Engineer: How can a binder cover exposed phenylalanines while accommodating the charges around them? That is the problem at this site on a bacterial antibiotic biosynthesis monooxygenase.

The target sequence is: MVIQYVRYKIEKEDAEKFIAAHRKASEELDNSEVCLGHELTQCEEDPERFILRIEWSSVEDHMNGFRKSVQFRKVFEQIGFFLDAVEEMNHYHLTDIASRRAKGNDIPLSGV

The starting 70-residue minibinder is: SIAAITKEERDRVSPAIVRVLLRAIDAGIPLDDPSLEEALLRELRGESEVVREGGVELFRLMRREALQMP

Co-folded model of the target and the binder:
């Protein structure tokens, strides 16, 4: 599993169009078995900044599987216009430094 | 350069770039194929020289990101 982070700077007047385009691209990502998850987030400190986070089963599955699919063409059709707003786009692997609190087990958020 | 064109001019150029790249994808042409810059310049033949030069620079940026996308 690898995580792709795409960092965007989107002018305020384009934000609604950008989010709508990503909503349509999200439907195509959901149709791909090699996309394990995705989310679009907006920066609290600077609303013009967004991060798209995509989990791929591997770099190879992204580059050799998804890239050759009709889903990729449809994603590019929806969001390709915003490629000039990309500030960073890279793949990352998890280190062994990770933690997530289990939400459904009623575990208190306090560190005690 | 990209800095020499206005947002309005950039908003006209970006759709032309996407059309060139989409047509290349549909035709199975590599996105780094040198003929794609010529195709862009045909799309922009009604624009000023400043816009055409900035458009080629913007195309190279967007193409680089598109190549990393897949």

Analyst: Every structure and binding outcome here is computed rather than measured. The binder's first and third helices lie against target F76, F81 and L83, with salt bridges at the edges.

Engineer: Binder M62 rests against target L83 and D84, while P70 grazes target H62, R67 and F72. How would binding shift with M62L and P70N?

Analyst: It would likely weaken, so the starting sequence remains the working design. No reliable pose emerges, and neither substitution can be singled out.

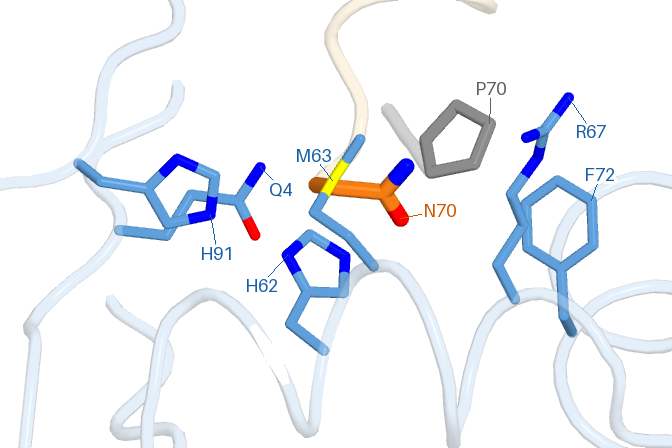
P70N overlaid on the earlier pose near target H62, R67 and F72, with the old side chain gray, the new orange and target residues blue. Only one of the repeated predictions is pictured each time, with dashes for its possible hydrogen bonds; the discussion ignores those that don't recur across predictions.

Engineer: Binder P15 touches target F81. Does P15N tend to improve or spoil binding?

Analyst: It greatly improves predicted binding and joins the working design. N15 still touches F81, and binder D11, V18 and L22 gain contacts with target F81, G80 and R73, respectively, although binder K7 loses its salt bridges to target E11 and E13. Removing proline plausibly lets the first helix settle better.

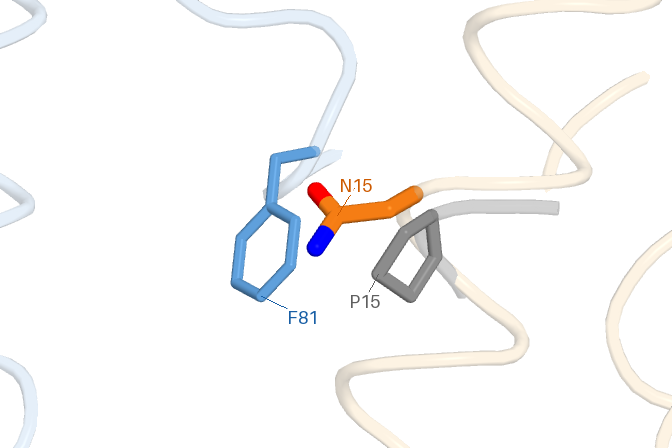
P15N beside target F81.

Engineer: Does N15Q, at that same F81 contact, impair binding?

Analyst: No, predicted binding is about the same, and N15 stays. Glutamine also touches F81, consistent with the earlier gain coming from losing proline.

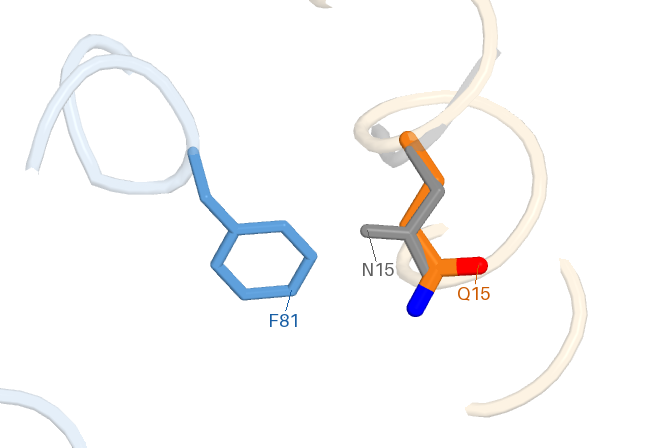
N15Q beside target F81.

Engineer: Binder L22 contacts target R73, F76 and E77, and binder D26 pairs with R73. Is L22V with D26N stronger, weaker or unchanged?

Analyst: Weaker, by prediction. V22 loses R73, and N26 replaces the salt bridge with a hydrogen bond. Shorter reach or lost charge could be responsible.

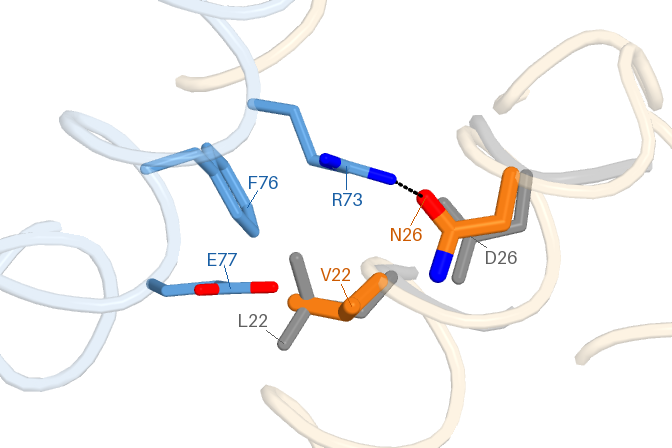
L22V and D26N near target R73, F76 and E77.

Engineer: Binder loop residue L31 brushes target R67, while M62 now meets target F81, L83 and D84. What would L31V with M62E do?

Analyst: Binding would probably weaken sharply. There is no dependable pose. A carboxylate beside D84 and nonpolar side chains seems unfavorable, but L31V may contribute.

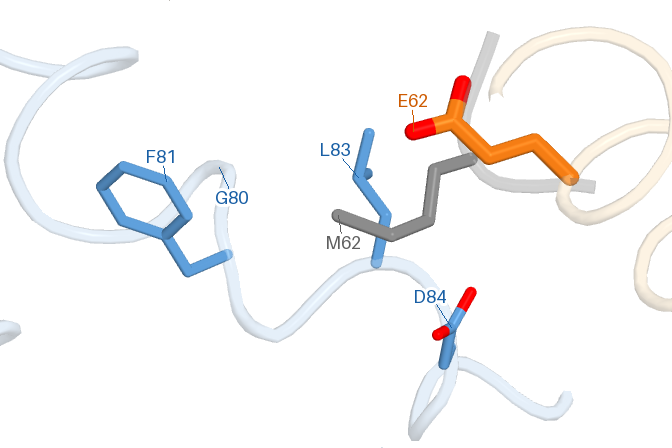
M62E near target F81, L83 and D84.

Engineer: Binder K7 touches target E13 and pairs with target D14, while E65 lies against target L83 and V86. Do K7H and E65D help or hurt?

Analyst: They hurt predicted binding badly. H7 hydrogen-bonds to E13 but lacks the D14 salt bridge. D65 keeps its neighbors, while binder L61 leaves target D84. The lost charge pairing may matter, though it is not isolated.

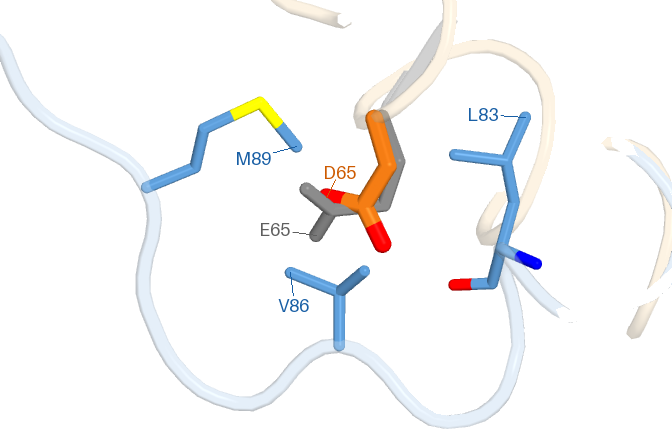
E65D near target L83 and V86.

Engineer: Does L22H alone impair binding, given leucine's contacts with target R73, F76 and E77?

Analyst: Yes, severely in the model. H22 retains F76 and E77 but loses R73. A polar ring probably suits this patch less than leucine, which can lie along arginine's hydrocarbon stem.

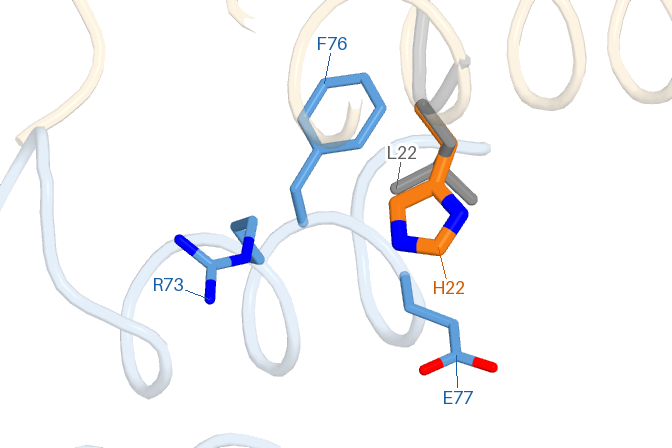
L22H near target R73, F76 and E77.

Engineer: Binder R10 forms a salt bridge with target D84. Where does R10D fall: stronger, weaker or unchanged?

Analyst: Much weaker, as predicted, with no trustworthy pose. Reversing the charge likely turns attraction to D84 into repulsion.

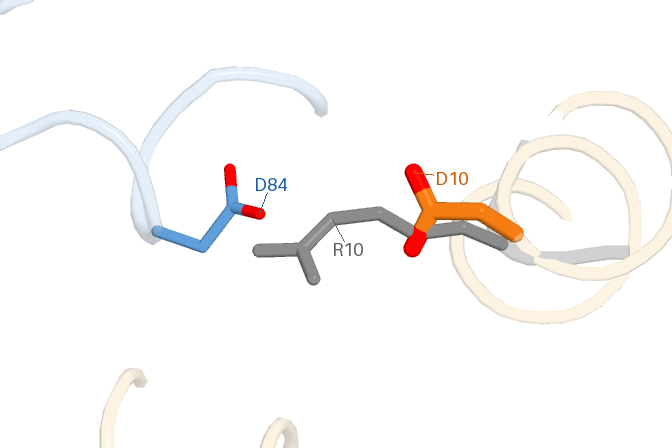
R10D overlaid on the earlier pose beside target D84.

Engineer: Binder V18 sits against target G80 and F81. How would binding respond to V18N?

Analyst: It would likely fall steeply. N18 keeps only G80, and binder L22 loses target R73. An amide is probably a poor replacement in this close nonpolar fit.

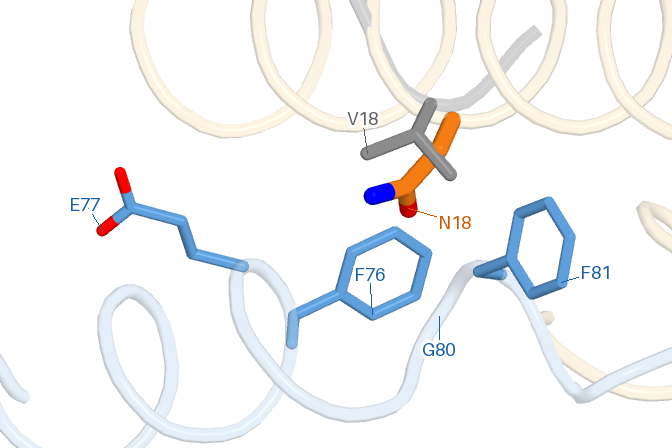
V18N near target G80 and F81.

Engineer: Binder K7 meets target E13 and D14, and L22 spans target R73, F76 and E77. Does K7L with L22A improve or spoil binding?

Analyst: It is predicted to spoil it badly, leaving no convincing pose. This candidate removes both a positive charge and nonpolar bulk, and either loss could matter.

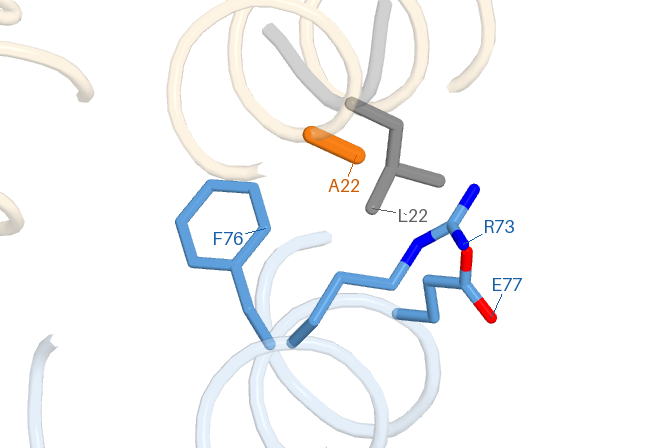
L22A near target R73, F76 and E77.

Engineer: Back at the valine touching target G80 and F81, does V18I impair binding?

Analyst: Yes, modelled binding is far worse. I18 keeps both contacts and adds target F76, while binder I25 gains target F72. The contacts don't explain the decline, though together with V18N it suggests that valine's size and shape matter.

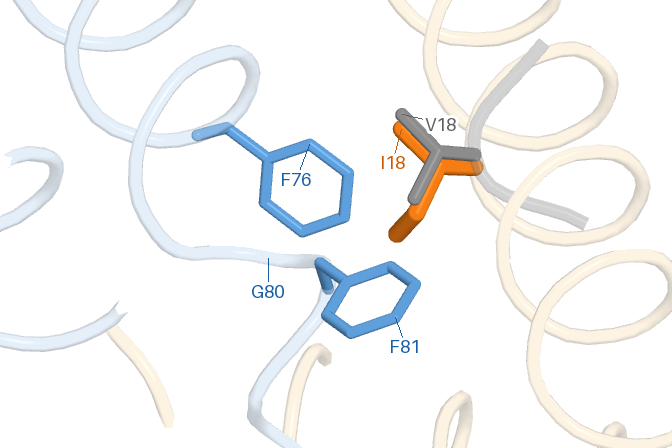
V18I near target F76, G80 and F81.

Engineer: Binder L31 only skims target R67. Would you class L31F as stronger, weaker or unchanged?

Analyst: Stronger in the prediction, so it is carried forward. F31 reaches target F76, binder I25 gains target F72, and binder P70 gains target Q4 and W56 while losing a backbone hydrogen bond to target H62. The larger ring probably extends the aromatic packing.

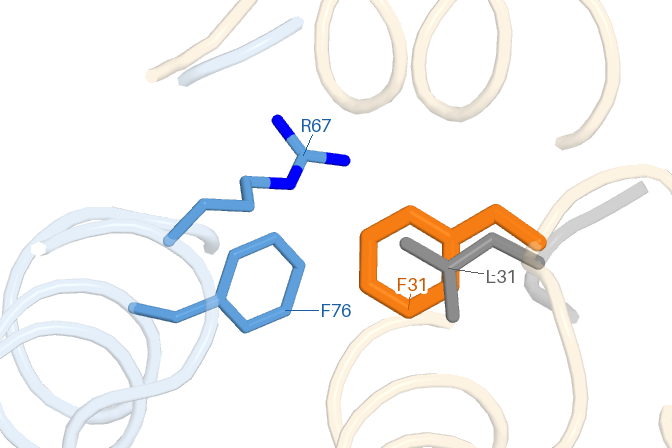
L31F near target R67 and F76.

Engineer: Binder S14 touches target F81, and terminal P70 contacts target Q4, W56 and H62. How would S14K with P70K shift binding?

Analyst: It would probably strengthen, and both enter the working design. K14 touches F81, hydrogen-bonds to its backbone and forms a salt bridge with target D84. K70 merely grazes target M63 and R67, and binder M69 loses target I79. The contacts point toward K14, but its effect is not isolated.

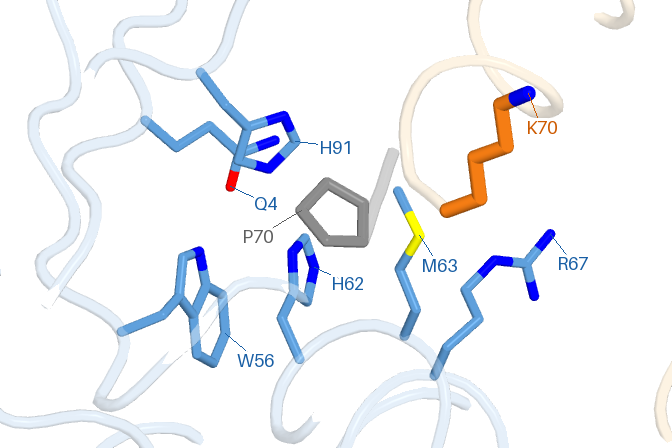
P70K near target Q4, W56, H62, M63 and R67.

Engineer: Binder E65 contacts target L83 and V86, while K70 hardly reaches target M63 and R67. Do E65N and K70P tend to help or hurt?

Analyst: They help predicted binding, and both are kept. N65 retains its neighbors and hydrogen-bonds to L83's backbone, while P70 settles against target strand residues V6 and I54. Binder Q68 gains target M89 and a backbone hydrogen bond to target Q4, and binder M69 regains target I79. Together, the substitutions seem to seat the binder's end better.

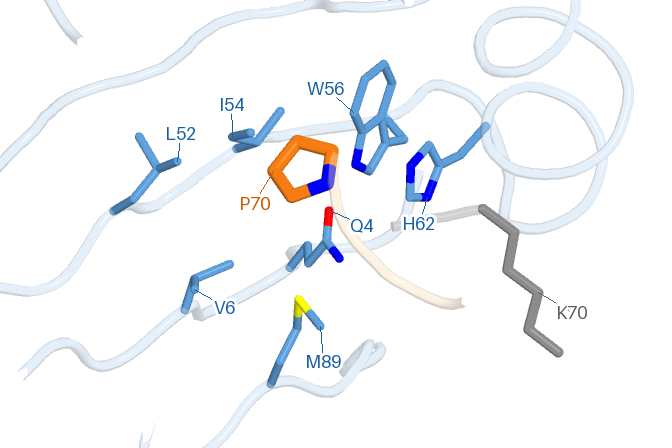
K70P near target V6 and I54, with the old binder overlaid on the new pose.

Engineer: Binder D26 pairs with target R73, and A66 makes a backbone hydrogen bond to target R67. Does D26P with A66V impair binding?

Analyst: Yes, binding is expected to weaken. P26 has no lasting contact. V66 meets target F76 and L83, but binder I25 and F31 lose F76. The missing salt bridge, a helical proline or crowding by valine could each contribute.

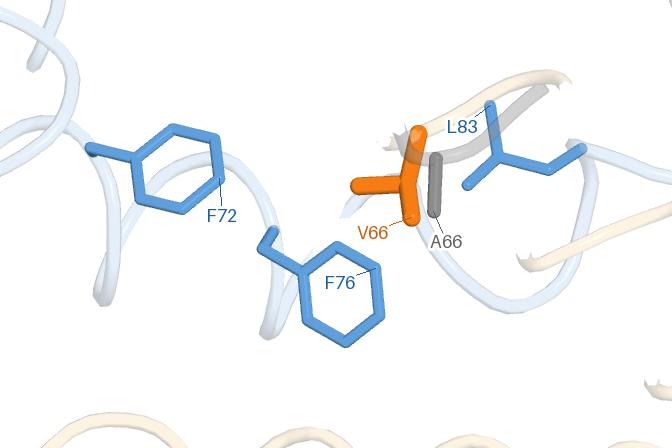
A66V near target F76 and L83.

Engineer: Binder S1 has no stable contact. M69 nestles against target F72, F76, I79 and L83, with backbone hydrogen bonds to target H62 and R67. Is S1N with M69F stronger, weaker or unchanged?

Analyst: Essentially unchanged in the model, so neither is adopted. N1 stays unengaged, and F69 keeps those contacts except F72. Minor contact shifts elsewhere may balance out, and the pocket apparently tolerates either nonpolar side chain.

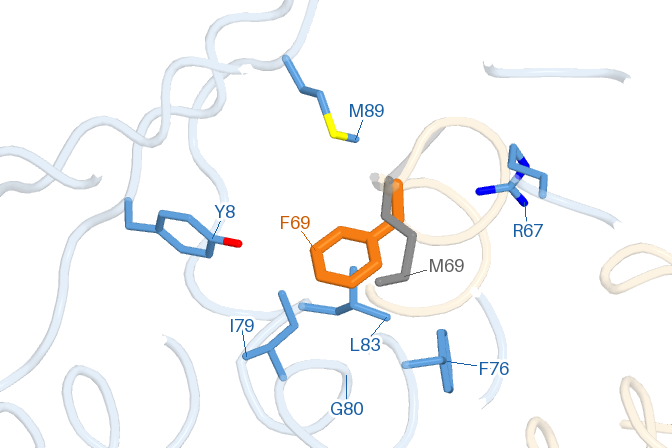
M69F near target R67, F76, I79 and L83.

Engineer: With binder D26 paired to target R73 and P70 against target V6 and I54, how would D26P with P70E affect binding?

Analyst: It would likely weaken. P26 loses the salt bridge, while E70 moves against target F72 and pairs with target R67. Binder A66, Q68 and M69 lose backbone hydrogen bonds. The new charge pair apparently cannot offset these losses, though neither substitution is tested alone.

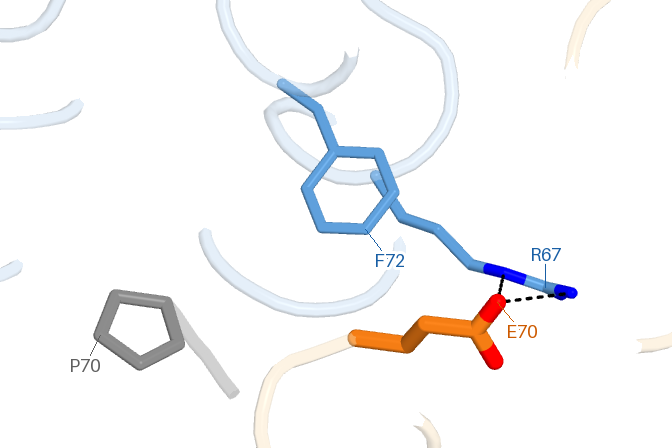
P70E near target R67 and F72, with the old binder overlaid on the new pose.

Engineer: Which candidate is best overall?

Analyst: The working design carrying S14K, P15N, L31F and E65N, with P70 restored. It is predicted to bind far better than the start, and its interface is confidently modelled.

Its sequence is: SIAAITKEERDRVKNAIVRVLLRAIDAGIPFDDPSLEEALLRELRGESEVVREGGVELFRLMRRNALQMP

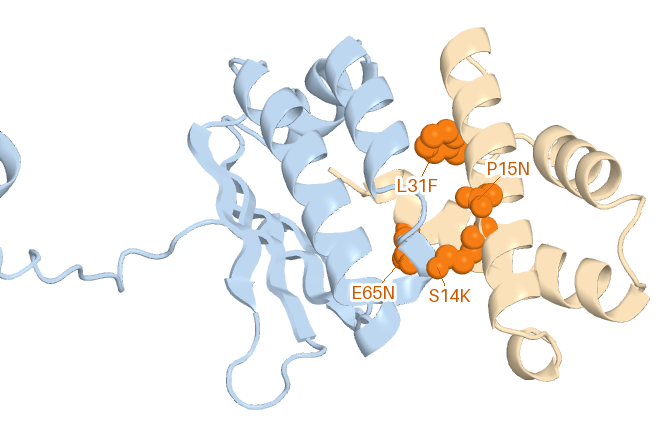
The final complex, with the target pale blue, the binder pale orange and side chains differing from the start as orange spheres.

Engineer: What does this target want from a binder?

Analyst: The predictions favor closely fitted nonpolar side chains over target F76, F81 and L83: valine at binder position 18, leucine at 22, phenylalanine at 31, probably methionine at 62, and methionine or phenylalanine at 69. At binder position 15, they prefer either amide to proline.

Around that core, they favor binder R10 and K14 near target D84, K7 near target D14, D26 near target R73, N65 against target L83's backbone, and P70 on the target's strands. Of these, only R10 is tested alone.

They argue against negative charge facing target D84, polar replacements at binder positions 18 and 22, and extra bulk at 18, where even one added carbon is predicted to be costly.